The starting design is a helical minibinder of 71 residues that lays its third helix across an SMI1/KNR4 family protein from Pirellulaceae. Every structure and binding effect described here is computed, not measured.

The target sequence is: MTLRDDEILEVFRELPGHRGSSAAELDATEKLLGIKFPVQYREFMELDSNRLCIAEIAAPLSHLAKLHVCATELLERDGFEFRLQADDVVFAWDEIYAFLFFKADGSNDPATWMFNYNDSESDGKPVVISESLTGYFTDRLRQYLNLSWH

The starting binder is: MRQTLREFKADMIDLALEAAGSDDPDAKLEEWEERVREYLAELIADGEIPPELADYRLDVMMLRLDDIIRR

Near the beginning of that helix, binder Glu52 and Leu53 rest against target Cys70, and binder Tyr56 settles among target Ala59, Pro60, His63, Leu67 and Trp93. In the middle, binder Asp59 hydrogen-bonds to target His63, while binder Val60 meets target Glu56 and Pro60. Farther along, binder Arg64 and Asp67 lean on target Ile54, the aspartate also pairing with target Arg19. From the first helix, binder Lys9 makes a salt bridge to target Glu56. Each trial is compared with the parent sequence, meaning the best design up to that point.

The first trial, L63F, ranks worse. Binder Leu63 only grazes target Asn50, Cys53 and Ile54. The phenylalanine presses on target Cys53 and Pro60, but binder Val60 loses its own contact with that proline, so the ring seems to gain packing at a neighbour's expense.

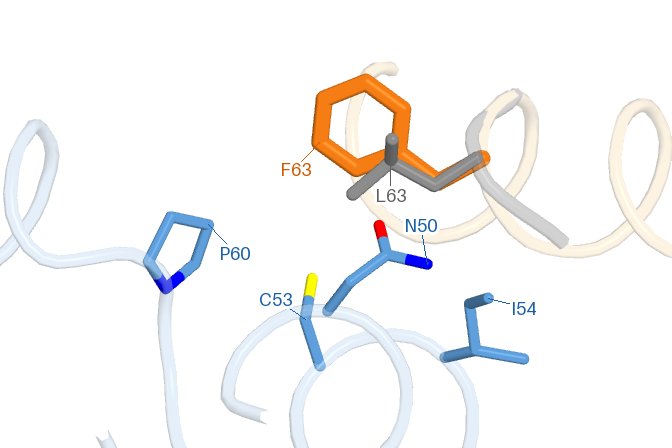
L63F, with the old side chain in gray, the new one in orange, and target Asn50, Cys53, Ile54 and Pro60 in blue. Each close-up shows one of several predicted models, with close polar atoms joined by dashes; a bond that most other predictions lack is treated as absent in the text.

With L63S, computed binding goes down. Serine just brushes target Ile54, and binder Val60 again comes away from target Pro60. Leucine stays, and since both a larger and a smaller replacement do worse, it may help seat the helix despite making so little contact itself.

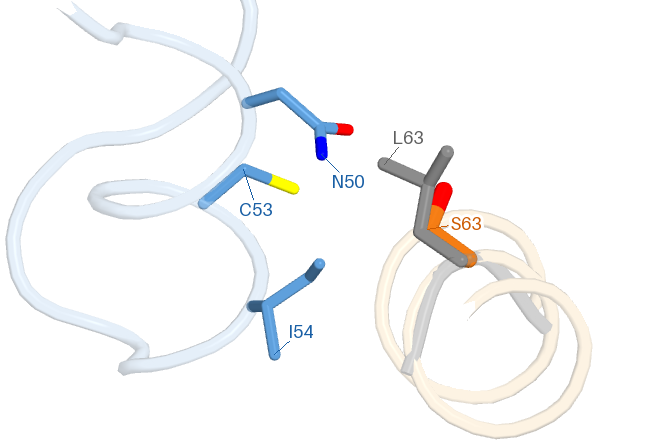
L63S beside target Asn50, Cys53 and Ile54.

The mutation R64K ranks better. Where the arginine simply lies against target Ile54, lysine keeps that contact, hydrogen-bonds to the same residue's backbone, and forms a salt bridge with target Glu56. The charge is unchanged, so the gain probably comes from geometry, with the shorter side chain placing its amine within reach of both partners. R64K enters the parent sequence.

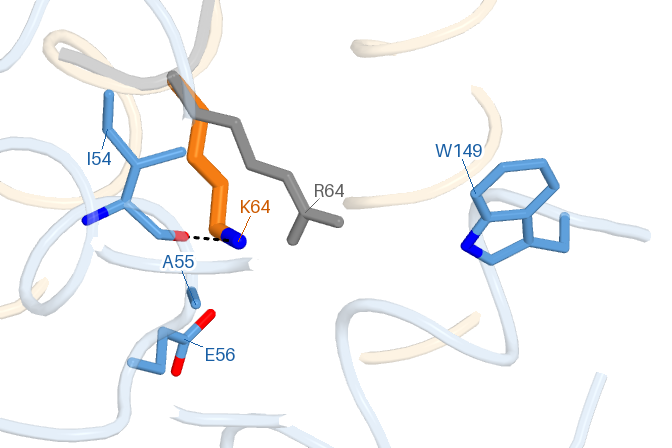
R64K with target Ile54, Ala55, Glu56 and Trp149.

Making E52K and D55E together sends computed binding up. Binder Glu52 has a salt bridge to target Arg77 but also sits near the like charge of target Glu73. Lysine gives up the bridge, removes that repulsion and lies along target Val69 and Cys70. Binder Asp55 hardly reaches target His63, whereas the longer glutamate pairs with target Lys66. Elsewhere, binder Pro50 picks up target Leu74, and binder Arg6 loses a bridge to target Glu95. Better charge matching is a plausible explanation, though neither mutation can be credited separately. Both are carried forward.

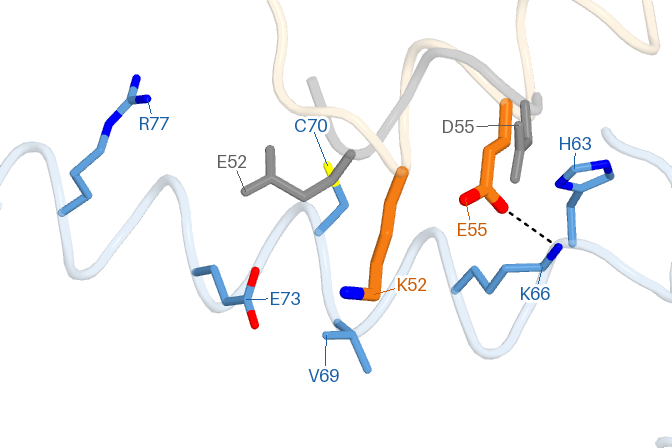
E52K and D55E among target His63, Lys66, Val69, Cys70, Glu73 and Arg77.

Next comes D67W, which is expected to help. In the parent sequence as now modelled, binder Asp67 only rests on target Ile54. Tryptophan spreads across target Arg19, Arg51, Ile54 and Trp149, a surface that should suit an indole, since arginines offer flat faces and aliphatic stems as well as charge. Binder Ile68 and Arg71 also close onto target Trp149, and binder Val60 gains contact with target Pro60. D67W joins R64K, E52K and D55E in the parent sequence.

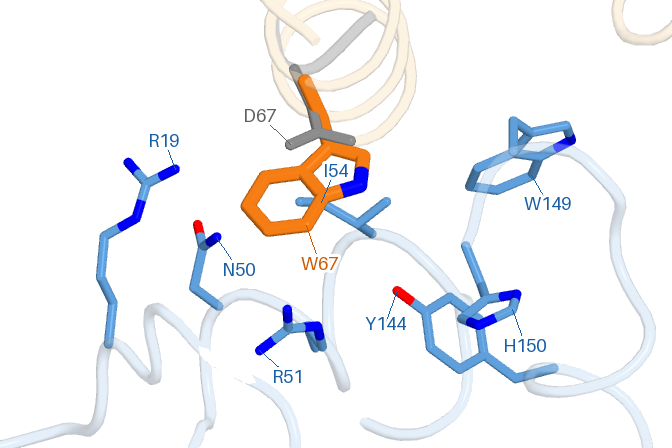
D67W and the surrounding target residues, including Arg19, Arg51, Ile54 and Trp149.

At the binder's C terminus, R71L ranks worse and is not kept. The arginine hydrogen-bonds to the backbone of target Ser148 and lies against target Trp149. Leucine, whose side chain cannot make that bond, finds no lasting contact, and binder Ile68 lets go of Trp149 too. The arginine appears to tether this end of the binder.

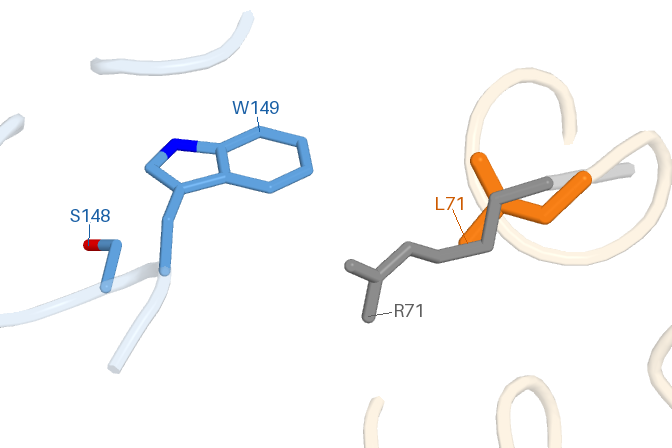
R71L next to target Ser148 and Trp149.

V60F sends computed binding down sharply. Binder Val60 fits against target Glu56 and Pro60, but the phenylalanine ends up on target Leu67, Cys70 and Trp93, with the binder in a different orientation. The likely reading is that the valine's site has no room for a ring, and the new hydrophobic contacts do not make up for the arrangement that is lost.

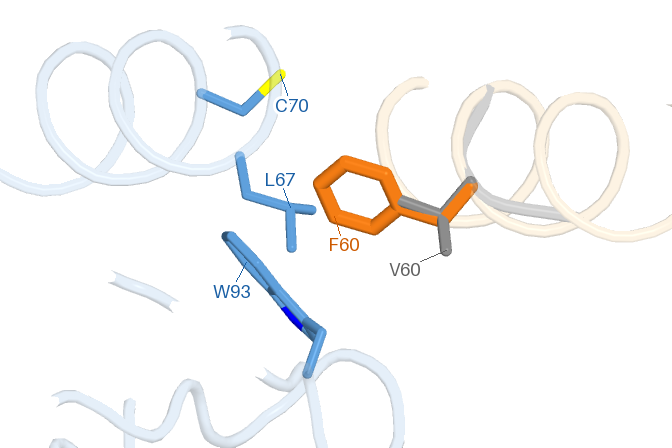
V60F near target Leu67, Cys70 and Trp93, with the old binder superposed on the new pose.

The pair D59S and I68Q is expected to hurt. Binder Ser59 preserves the aspartate's hydrogen bond and packing with target His63. Binder Gln68, however, loses the isoleucine's hold on target Trp149; binder Trp67 and Arg71 leave that ring as well, and Trp67 also parts from target Arg19. The contacts point to the polar glutamine as the trouble, although this trial does not isolate it.

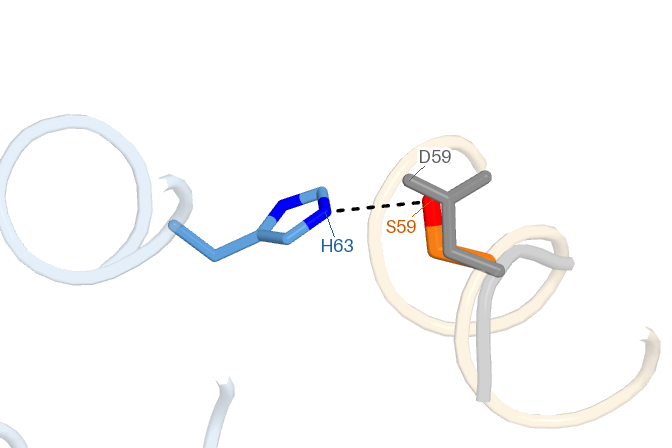
D59S facing target His63.

K64L ranks far worse. Binder Lys64 bonds to the backbone of target Ile54, pairs with target Glu56 and runs alongside target Ile54 and Trp149. Leucine retains only some packing against Glu56, and the binder docks differently. This suggests that the lysine's charged tip helps set the position of the helix, something a plain hydrocarbon cannot do.

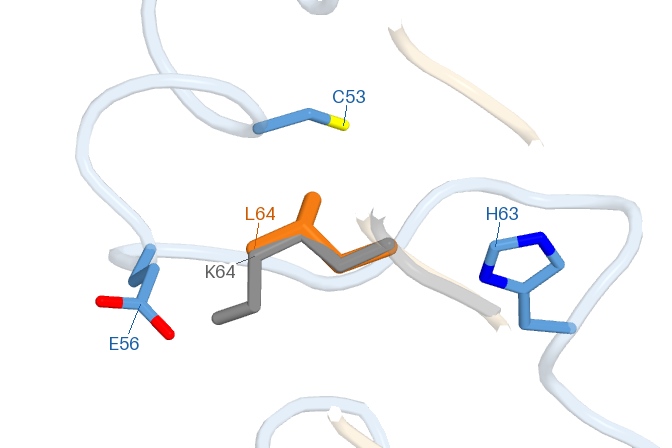
K64L with target Cys53, Glu56 and His63, the old binder overlaid on the new pose.

Combining R57Q with W67F leaves computed binding about the same. Binder Arg57 forms a salt bridge with target Glu56 and hydrogen-bonds to the backbone of target Trp93 and Glu95; glutamine keeps only the bond to Glu95. Binder Phe67 holds on to target Ile54 and Trp149, trading target Arg19 and Arg51 for His150. Meanwhile, binder Tyr56 gains target Trp93, and binder Lys64 loses its backbone hydrogen bond. Both mutations may be tolerated, or their effects may cancel. The parent sequence stays as it is.

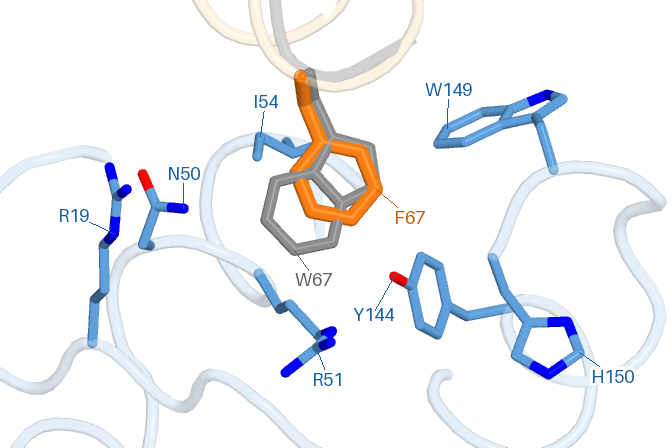
W67F among target residues including Arg19, Arg51, Ile54, Trp149 and His150.

With R71I, computed binding goes down a long way. Isoleucine replaces neither the arginine's bond to target Ser148 nor its packing on target Trp149, and binder Val60 slips off target Pro60. As with leucine, an aliphatic side chain seems a poor tether, though the contacts do not explain why isoleucine costs so much more.

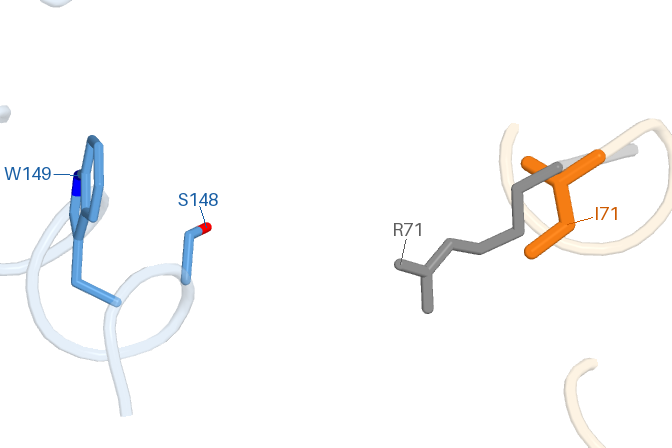
R71I alongside target Ser148 and Trp149.

The trial with E48M and K64E ranks far worse. In the binder's loop, Glu48 hydrogen-bonds to target Tyr97, while methionine only skims target Ile96 and Tyr97. Binder Glu64 still touches target Ile54 but lacks the lysine's backbone bond, salt bridge and contact with target Trp149. Binder Leu5 and Lys9 also lose target Glu95, and binder Val60 loses target Glu56. Putting an acid near Glu56 is probably costly, but the loop mutation may share the blame.

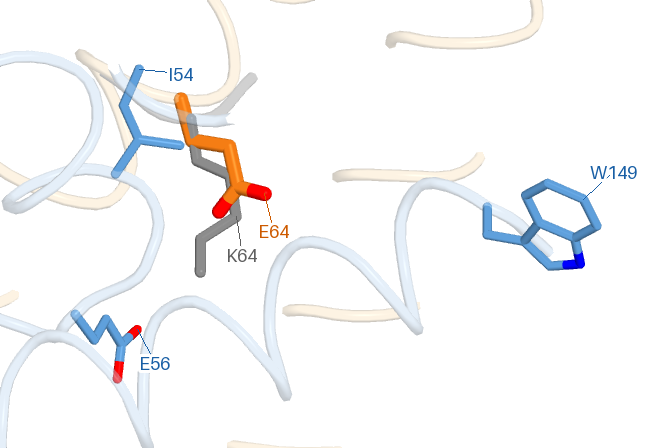
K64E with target Ile54, Glu56 and Trp149.

V60R is expected to hurt badly. The valine's fit against target Glu56 and Pro60 gives way to a complex that cannot be modelled reliably, so there are no new contacts to read. Arginine might look like a partner for that glutamate, but together with the phenylalanine result, this suggests that space is what limits the position.

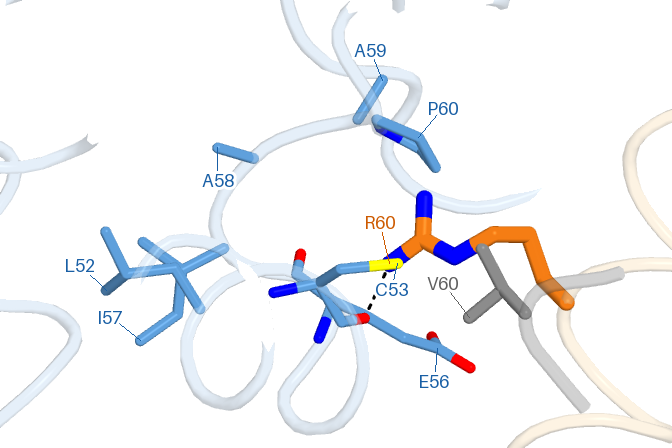
V60R amid target residues including Cys53, Glu56, Ala59 and Pro60.

In the binder's first helix, K9P drives computed binding down steeply. The lysine bridges target Glu56 and Glu95, and proline makes no stable contact. Binder Leu5 loses target Glu95, binder Pro50 leaves target Cys70 and Leu74, and binder Glu7 comes close to the like charge of target Glu56. New packing of binder Lys52 on target Glu73 and binder Leu53 on target Cys70 does not compensate. Both the missing charge and proline's tendency to break helices could contribute.

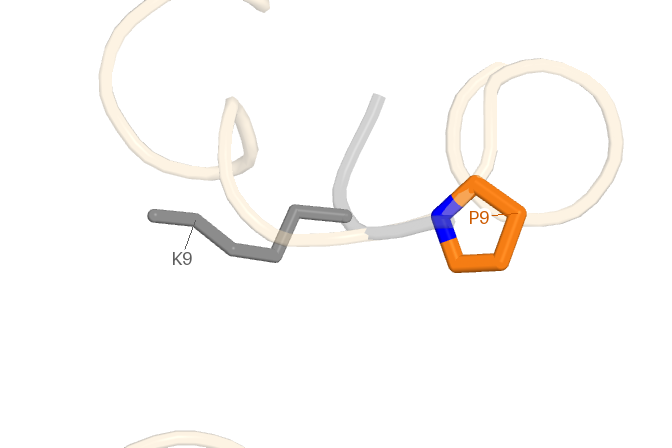
K9P, with the old binder superposed on the new pose and no target residue near enough to draw.

Together, L5A and I68P rank far worse. In the parent sequence, binder Leu5 rests on target Glu95 and binder Ile68 on target Trp149; the variant has no dependable placement on the target. Alanine shortens one contacting side chain, and proline probably disturbs the end of the third helix, but their shares in the outcome cannot be separated.

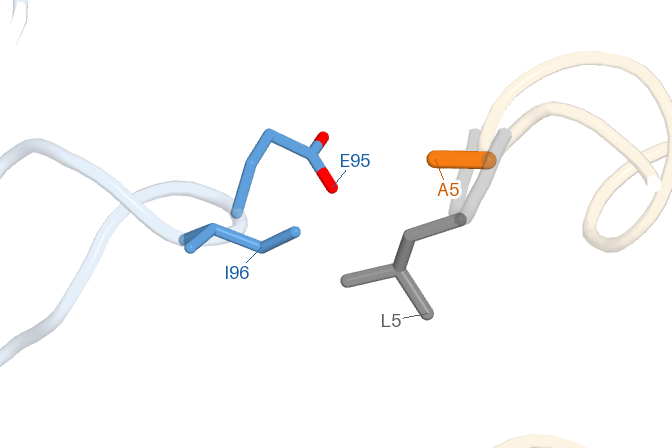
L5A near target Glu95 and Ile96, with the variant overlaid on the earlier design's pose.

I68F alone is expected to hurt a great deal. One might imagine the ring stacking on target Trp149 where the isoleucine sits, yet it finds no steady partner. Binder Trp67 comes off target Arg19 and Trp149, and binder Val60 off target Pro60. Hydrophobicity is apparently not enough here, and the isoleucine's compact shape may be what lets its neighbours pack.

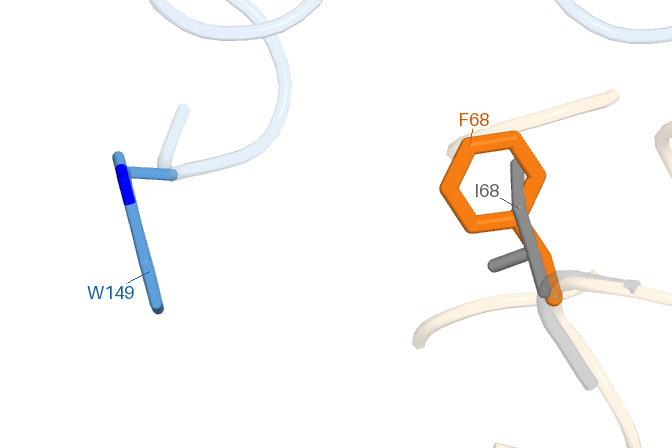
I68F beside target Trp149.

When Y56I is combined with L63Y, computed binding goes down heavily, and the binder's position becomes too uncertain to assign contacts. Binder Tyr56 covers target Ala59, Pro60, His63 and Leu67, a patch that isoleucine probably cannot span. Binder Leu63 only brushes target Cys53 and Ile54, but phenylalanine there has already ranked worse, so either mutation could be responsible.

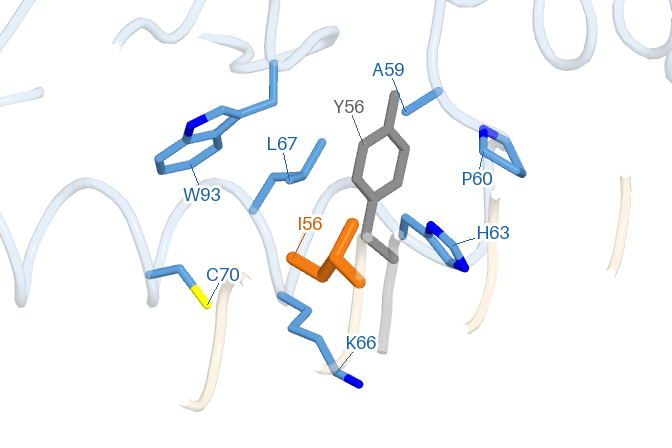
Y56I with target residues including Ala59, Pro60, His63, Leu67 and Trp93.

W67H ranks worse. Histidine keeps target Ile54 but gives up the tryptophan's contacts with target Arg19, Arg51 and Trp149. The packing that arrived with tryptophan also disappears: binder Ile68 and Arg71 leave target Trp149, and binder Val60 leaves target Pro60. Tryptophan and phenylalanine both reach Trp149, whereas aspartate and histidine do not, which argues for a large, mostly nonpolar ring.

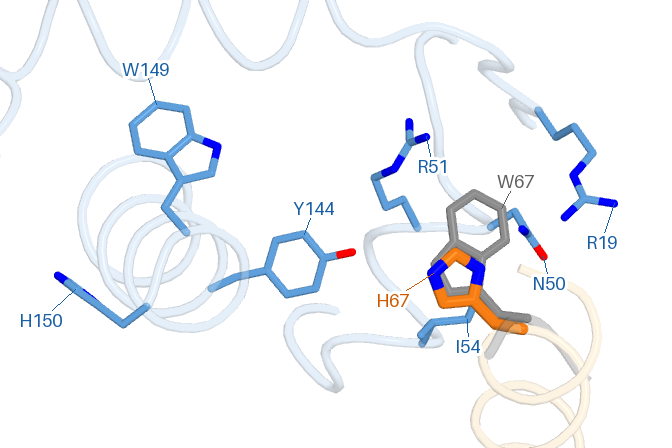
W67H and nearby target residues, including Arg19, Arg51, Ile54 and Trp149.

The mutations D59N and R71K together rank far worse. Both look conservative, yet no trustworthy docking emerges. Asparagine removes the charge from binder Asp59, the partner of target His63, and lysine lacks the flat guanidinium group that may help binder Arg71 engage target Ser148 and Trp149. Serine at binder position 59 kept its hydrogen bond without a charge, which casts some suspicion on R71K, but the cause is unresolved.

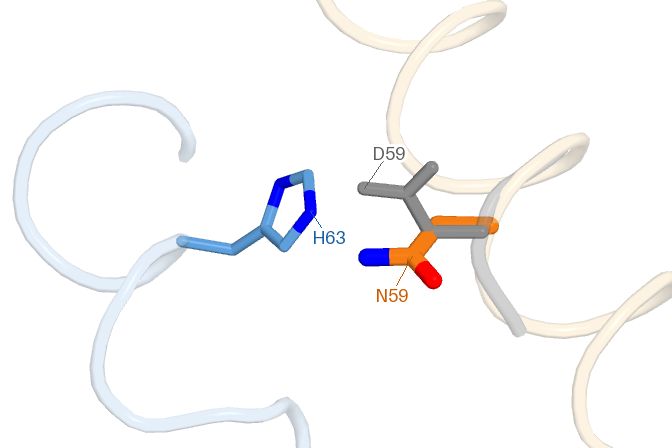
D59N next to target His63.

The best design overall is the one reached in the fifth trial, carrying E52K, D55E, R64K and D67W. It ranks far better than the start, and its interface is predicted with confidence.

Its sequence is: MRQTLREFKADMIDLALEAAGSDDPDAKLEEWEERVREYLAELIADGEIPPKLAEYRLDVMMLKLDWIIRR

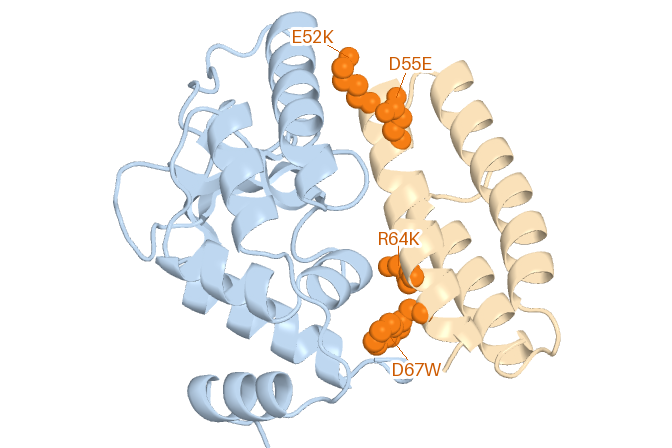
The whole final complex, with the target in pale blue, the binder in pale orange and the side chains that differ from the start as orange spheres.

Against this target, the predictions favor a helix with an aromatic anchor toward each end and a compact middle. Binder Tyr56 covers the patch around target Pro60 and Leu67. Binder position 67 does best with a large aromatic ring spanning target Ile54 and Trp149, either tryptophan or possibly phenylalanine. It is backed by isoleucine at binder position 68 and arginine at 71, both on target Trp149. Between the anchors, the models prefer a small hydrophobic valine at binder position 60 and leucine at 63.

They also favor positive charge facing target Glu56 and Glu95. The clearest case is lysine at binder position 64, with binder Arg6, Lys9 and Arg57 meeting the same acidic patch. Lysine at binder position 52 and glutamate at 55 are favored as a pair, and binder Glu48 and Asp59 supply hydrogen bonds to target Tyr97 and His63. On the binder, the predictions argue against bulk at position 60, aromatic rings at 63 or 68, an aliphatic or acidic residue at 64, small polar side chains at 63 or 67, aliphatic replacements at 71, and proline within the contacting helices.